A binder for the NirD/YgiW/YdeI family stress tolerance protein of Campylobacter concisus faces a mixed chemical problem. The site consists largely of strands and loops in which acidic and basic side chains lie among hydrophobic ones, so an antibody Fv must cover nonpolar surface while finding partners for the polar groups it buries.

Target sequence: MSVKEALKLNDDAKVMLEGKIKSHIKSDKYEFVDKNGDVIVVEIDNNKWGNVTANEDTLLRIRGEVDKELTKTKIDVDNIEVVK

Starting Fv: VH: QVQLPESGPRLVKPSETLSLTCSVSGESIINSYGYLTWIRQHPGKGLEWIGNILYFGQADYSPSLKTRLTISIDTSKNQFYLRLNSATAADTAVYYCARNAPVDLRGLTRIVGLDVWGQGTTVTVSS VL: DIVMTQSPLSLPVTPGEPASISCRSSQSLLDSSGDTYLDWYLQKPGQSPQLLIYLGSNRFSGVPDRFSGSGSGTYFTLKISRVEAEDVGVYYCMQDYSDSDTFGQGTKVEIK

Modelled complex:
Amino acid sequence: MSVKEALKLNDDAKVMLEGKIKSHIKSDKYEFVDKNGDVIVVEIDNNKWGNVTANEDTLLRIRGEVDKELTKTKIDVDNIEVVK
Amino acid sequence: QVQLPESGPRLVKPSETLSLTCSVSGESIINSYGYLTWIRQHPGKGLEWIGNILYFGQADYSPSLKTRLTISIDTSKNQFYLRLNSATAADTAVYYCARNAPVDLRGLTRIVGLDVWGQGTTVTVSS
Amino acid sequence: DIVMTQSPLSLPVTPGEPASISCRSSQSLLDSSGDTYLDWYLQKPGQSPQLLIYLGSNRFSGVPDRFSGSGSGTYFTLKISRVEAEDVGVYYCMQDYSDSDTFGQGTKVEIK
Repeated sequence: MSVKEALKLNDDAKVMLEGKIKSHIKSDKYEFVDKNGDVIVVEIDNNKWGNVTANEDTLLRIRGEVDKELTKTKIDVDNIEVVK
Repeated sequence: QVQLPESGPRLVKPSETLSLTCSVSGESIINSYGYLTWIRQHPGKGLEWIGNILYFGQADYSPSLKTRLTISIDTSKNQFYLRLNSATAADTAVYYCARNAPVDLRGLTRIVGLDVWGQGTTVTVSS
Repeated sequence: DIVMTQSPLSLPVTPGEPASISCRSSQSLLDSSGDTYLDWYLQKPGQSPQLLIYLGSNRFSGVPDRFSGSGSGTYFTLKISRVEAEDVGVYYCMQDYSDSDTFGQGTKVEIK
């Protein structure tokens, strides 16, 4: 699904997104951009990376849950893989 | 060169809204990284973080100001804004806007400290 | 909020001598990846603040190598190996660990 679609979902909704990491914001928080150029914050704990390493050009598939707090929406990532 | 001039009324009456604009020049906000940040400095005092906003619209606020504070962004004007409602004399300060430095770290752009600051604008809240 | 406490608050210096400023946080600024979320800034008289050190110990571009940052967890130090007259001003530590950043109170460095 797209980032725009994910932003409309309720808290705890399961999502799968494809896109790229634009930046490492801090800690486990990253700026994630889909093919449409829409942006969302994703949280990827260190143990969720597995063997994946990424640069700004790496196309990733992420699976996780929507996390909503007041006006802020992010994705808590459970799984991440490189898309060929 | 990226520059962040602050602008807005320099005198605000008590109970009115303190409104400031940070105009970003030298780059587009949508090509920015990390946070756009408001900081203030009371006369003779230290720096106080007010809040920030990710360029795609998510903001965080200082807990002491949160109930009166709104930070917003207009990417079409390449500007972001501070609104502080119900101003008091305690809000008299120099106000800065700032942005995070992007650095290349471990193959990704990493957001680090505040490398570009505006020149600051003095706002006085007085009758 | 994470409270940041600087020491000393006033530091008179003689040019050519070393200087040291400490900063203590009310909780650890170390993440699980080993990154330390502590920055140092200098505000020279009449100027906007400038970034000196990021992520605990990294000198920002253009900052002289006489400045160094160290520390981890809750205790941090900025050192100036040989103070120069241009180093006067107020030094601030800032934590960027939480969503609500905080500055220390500042350390005023001045020529005695």

All structures here are computed, and every effect on binding is a prediction drawn from them rather than a measurement. Numbering is sequential along each chain, and residues without a heavy-chain or light-chain label belong to the target. Each step modifies the running best, initially the starting Fv.

## Step 1

The variant with heavy-chain Y35T and F56Y and light-chain S98D and D99T is predicted to bind less strongly than the running best. Heavy-chain Tyr56 hydrogen-bonds to Glu31 but loses the phenylalanine's contact with Val41. The threonines give up packing on Ile25 and a salt bridge to Lys72, losses that probably outweigh the new bond.

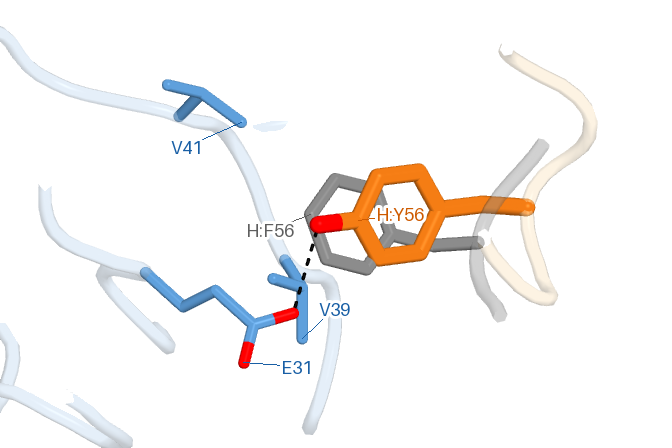
Heavy-chain F56Y beside Glu31, Val39 and Val41, with the old side chain gray, the new one orange and target residues blue. Dashes in these pictures mark polar contacts in a single prediction; the discussion ignores those that don't recur across predictions.

## Step 2

With heavy-chain D104R and light-chain S33N, predicted binding improves, and both are carried forward. In CDR-H3, an aspartate without a steady partner becomes an arginine that pairs with Glu56. In CDR-L1, asparagine keeps the serine's hydrogen bond to Asn46 and adds one to the Ser27 backbone. Either could account for the gain.

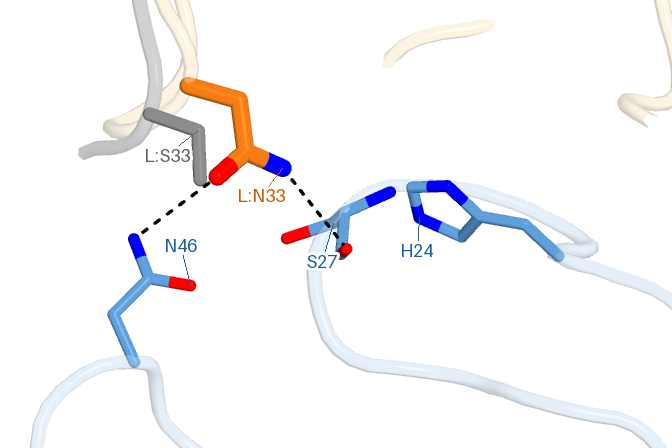
Light-chain S33N with target His24, Ser27 and Asn46.

## Step 3

Heavy-chain Y33V and G107E together leave modelled binding about where it was, and are not retained. Valine lies against Lys22 and Ser23 as tyrosine did, suggesting that the ring is dispensable. The glutamate, like the glycine, only grazes the target.

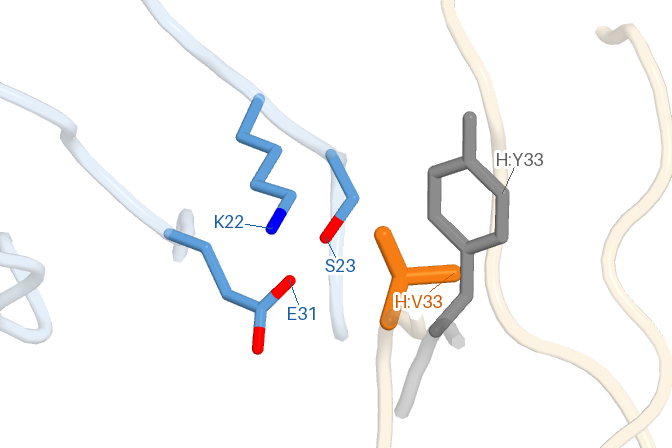
Heavy-chain Y33V with target Lys22, Ser23 and Glu31.

## Step 4

In predicted binding, the heavy-chain A59G, R104F, G107P and I111L variant underperforms the running best. Phenylalanine cannot sustain the salt bridge to Glu56, and leucine keeps Ile25 but loses Ser23. New proline packing against Thr53, Ala54 and Asn55 apparently fails to compensate.

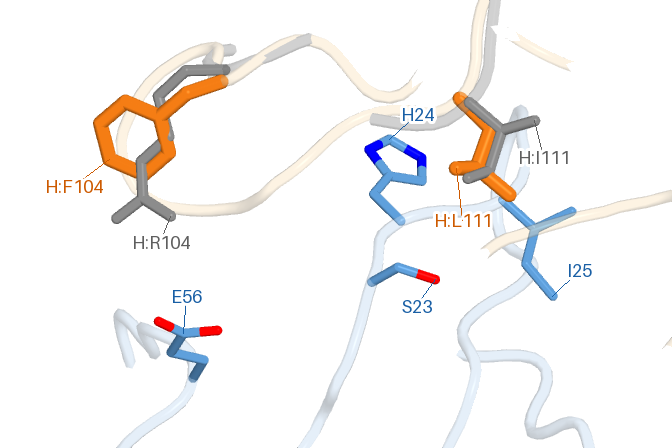
Heavy-chain I111L and R104F with target Ser23, His24, Ile25 and Glu56.

## Step 5

For heavy-chain F56L, R104K and L108E with light-chain D31W, the prediction is greatly impaired binding. Lysine preserves the Glu56 salt bridge, so the likelier cost is hydrophobic. Heavy-chain Leu56 retains only Val39 of the ring's former partners, while heavy-chain Glu108 abandons Ile21, Tyr30 and Asn55 for His24. The tryptophan adds packing on Ser27 and Asp28.

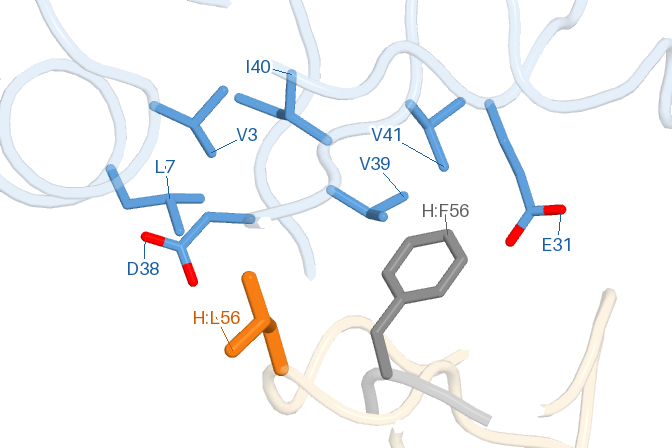
Heavy-chain F56L with target residues including Glu31, Asp38, Val39, Ile40 and Val41.

## Step 6

With heavy-chain I30V, D60N and L108G and light-chain D99N, the binder is expected to bind far less tightly. Glycine has no side chain to cover Ile21 and Tyr30. The two asparagines also remove salt bridges to Lys72 and Lys29, leaving a neutral hydrogen bond to Lys72, so lost packing and lost charge pairing may both contribute.

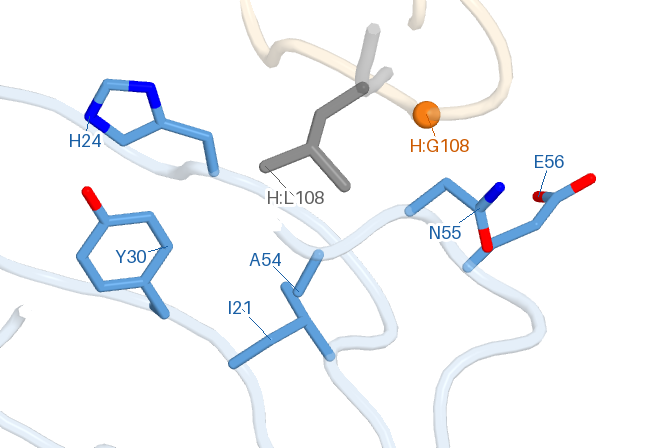
Heavy-chain L108G with target Ile21, His24, Tyr30, Ala54, Asn55 and Glu56.

## Step 7

The heavy-chain T109H and R110Q variant seems, in the model, to bind about as strongly as the running best, which stands. Histidine loses the threonine's hydrogen bonds to Glu56 but maintains backbone pairing with His24. Glutamine still packs against His24 and adds a hydrogen bond. Such tolerance fits a contact made largely through the backbone.

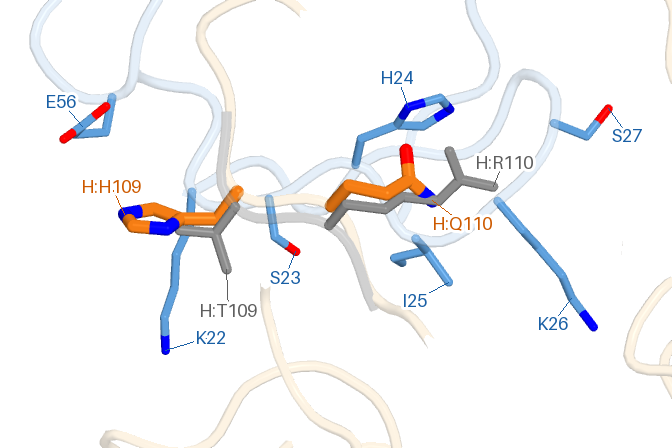
Heavy-chain T109H and R110Q with target Lys22 through Ser27 and Glu56.

## Step 8

With heavy-chain N31T, T109I and I111V and light-chain Y37E, computed binding improves, and all are carried forward. Isoleucine and valine keep the backbone bonds to His24, and their beta-branching may suit this strand-like pairing. Heavy-chain Arg110 gains a bond to the Ile25 backbone. Yet the glutamate surrenders the tyrosine's contacts with Lys26 and Ser27, and bonds to Glu56 and Asn46 are lost, so the contacts do not readily explain the gain.

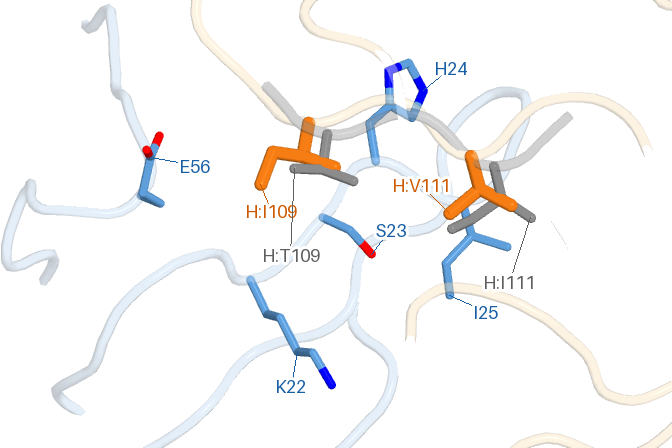
Heavy-chain T109I and I111V with target Lys22 through Ile25 and Glu56.

## Step 9

Heavy-chain Y55S with light-chain N33K improves predicted binding, giving a new running best. Lysine keeps the asparagine's bond to the Ser27 backbone, packs against His24, Ser27 and Asn46, hydrogen-bonds to Tyr30 and Asn46, and forms a salt bridge with Asp28. A long chain ending in a positive charge plausibly suits this polar, acidic patch. The tyrosine had become marginal, but heavy-chain Gly34 now bonds to Glu31 through its backbone, so either substitution may contribute.

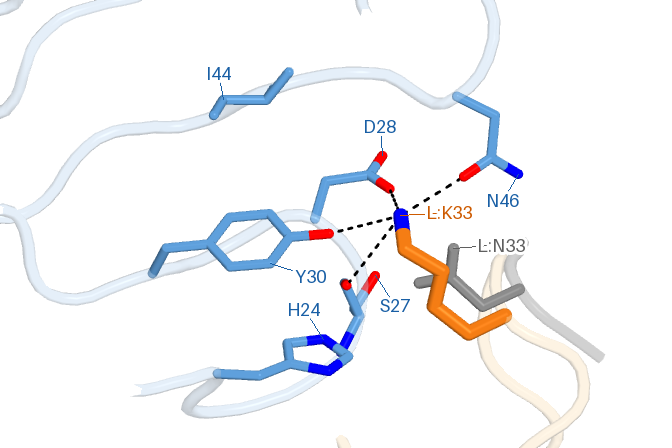
Light-chain N33K with target His24, Ser27, Asp28, Tyr30, Ile44 and Asn46.

## Step 10

The variant combining heavy-chain Y35R and R110T with light-chain E37Y and S98G falls far below the running best in predicted binding. Heavy-chain Arg35 trades packing on Ile25 for a probably repulsive position near Lys26. Threonine holds His24 but loses Lys26 and the Ile25 backbone. The restored light-chain tyrosine regains its old contacts without rescuing the design.

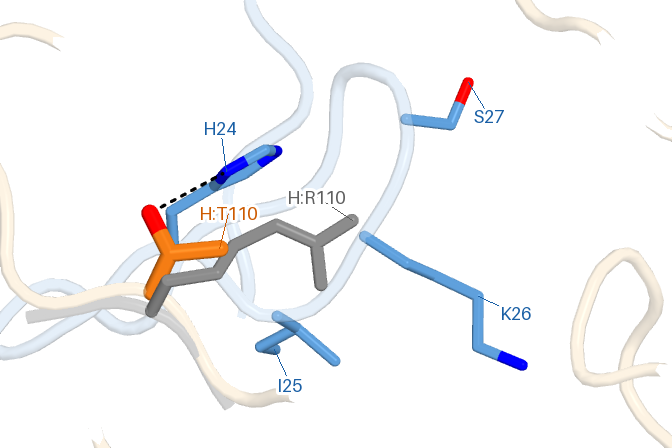
Heavy-chain R110T with target His24, Ile25, Lys26 and Ser27.

## Step 11

For heavy-chain V111P and light-chain K33P, the prediction is impaired binding. Proline lacks an amide hydrogen, which may explain why heavy-chain Pro111 still touches Ile25 but loses the backbone bond to His24. Light-chain Pro33 retains some packing and none of the lysine's polar contacts.

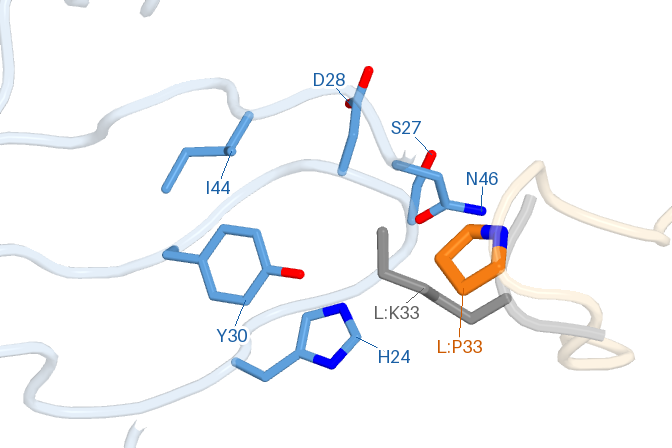
Light-chain K33P with target His24, Ser27, Asp28, Tyr30, Ile44 and Asn46.

## Step 12

With heavy-chain G34L, L54F and R104F and light-chain S98N, the modelled binder holds the target less tightly. Heavy-chain Phe54 reaches Ile25, and the asparagine keeps the backbone bond to Lys26. However, the glycine's bond to Glu31 and the arginine's salt bridge to Glu56 both disappear, the likely sources of the decline.

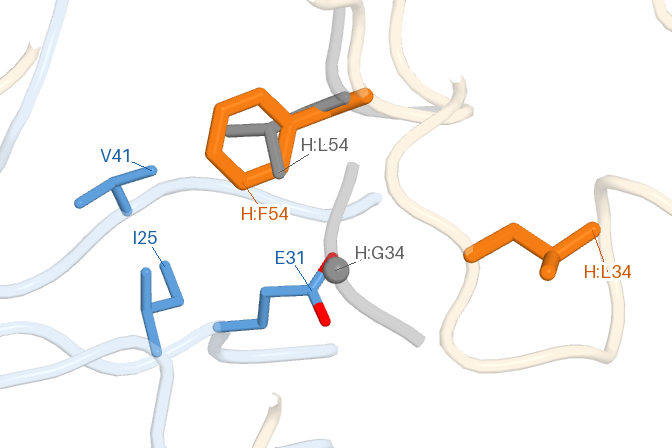
Heavy-chain L54F and G34L with target Ile25, Glu31 and Val41.

## Step 13

The heavy-chain G34H and I109L variant is predicted to bind less strongly than the running best. Leucine preserves backbone pairing with His24 but loses packing on Glu56. Replacing the glycine again removes the bond to Glu31, perhaps because a side chain prevents the close approach.

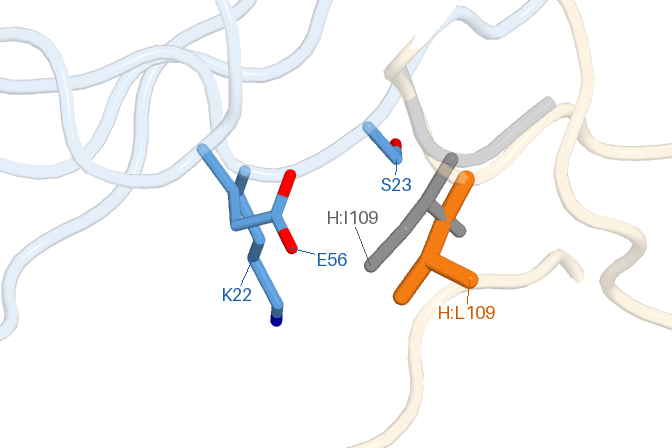
Heavy-chain I109L with target Lys22, Ser23 and Glu56.

## Step 14

With heavy-chain T31D, Q58K and L108N and light-chain S32L, expected binding weakens sharply. Asparagine bonds to the Ala54 backbone but vacates Ile21 and Tyr30. Heavy-chain Lys58 loses the Thr73 backbone bond and brings like charge near Lys72. The light-chain leucine forfeits hydrogen bonds to Ser27 and Asp28, and neighbouring light-chain Lys33 loses its salt bridge. Any of these could be costly.

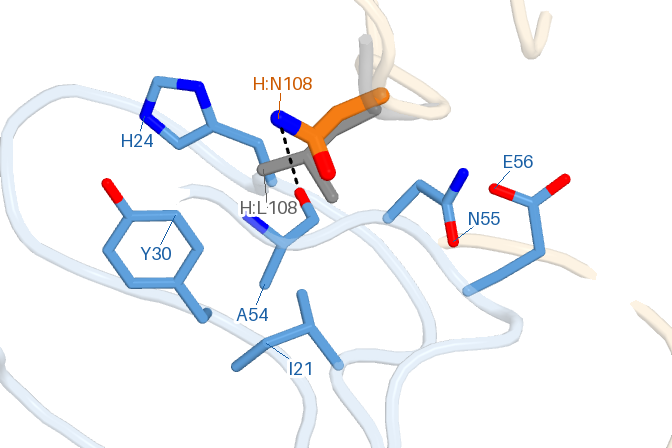
Heavy-chain L108N with target Ile21, His24, Tyr30, Ala54, Asn55 and Glu56.

## Step 15

Heavy-chain G34D with light-chain K33S impairs predicted binding. Aspartate, like leucine and histidine before it, loses the glycine's bond to Glu31. Serine, presumably too short for the lysine's network, retains only packing against Ser27.

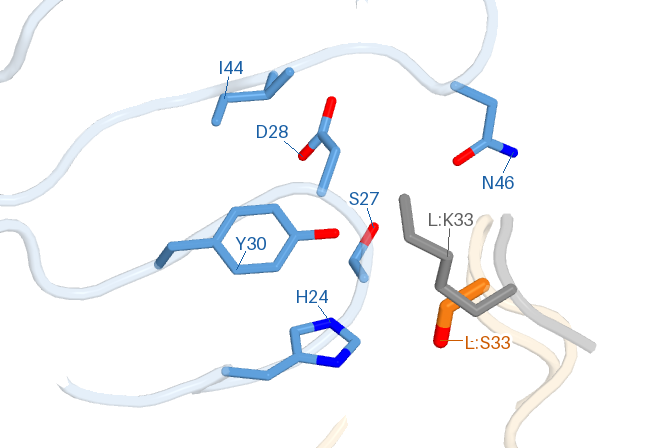
Light-chain K33S with target His24, Ser27, Asp28, Tyr30, Ile44 and Asn46.

## What the target asks of a binder

The overall best design comes from step 9 and is predicted to bind far better than the start, through a confidently modelled interface. It carries heavy-chain N31T, Y55S, D104R, T109I and I111V and light-chain S33K and Y37E.

Final Fv: VH: QVQLPESGPRLVKPSETLSLTCSVSGESIITSYGYLTWIRQHPGKGLEWIGNILSFGQADYSPSLKTRLTISIDTSKNQFYLRLNSATAADTAVYYCARNAPVRLRGLIRVVGLDVWGQGTTVTVSS VL: DIVMTQSPLSLPVTPGEPASISCRSSQSLLDSKGDTELDWYLQKPGQSPQLLIYLGSNRFSGVPDRFSGSGSGTYFTLKISRVEAEDVGVYYCMQDYSDSDTFGQGTKVEIK

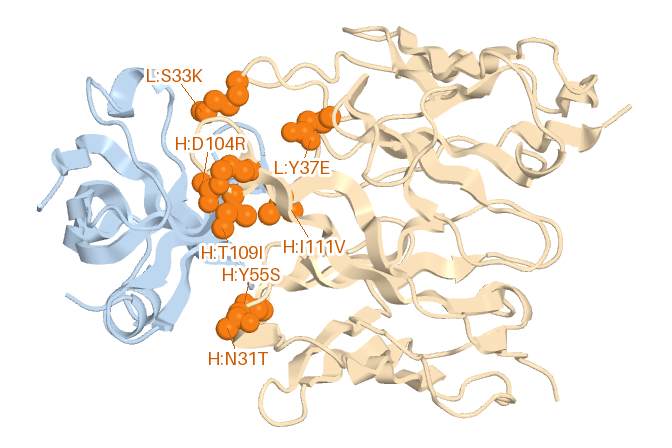
The final complex, with the target pale blue, the binder pale orange and side chains that differ from the start as orange spheres.

Because substitutions came in groups, individual preferences remain inferences. The predictions favor backbone pairing between His24 and heavy-chain positions 109 and 111, supported by hydrophobic cover: heavy-chain Tyr35 on Ile25, Phe56 on target Val39 through Val41, and Leu108 on target Ile21 and Tyr30. Every variant replacing that leucine fares far worse.

Around this core, the predictions favor complementary charge: light-chain Lys33 for Asp28, heavy-chain Arg104 for Glu56, and aspartates at heavy-chain 60 and light-chain 96 and 99 for the target's lysines. They argue against a side chain at heavy-chain 34, proline at heavy-chain 111, positive charge at heavy-chain 35 or 58, and exchanging hydrophobic packing for an isolated hydrogen bond.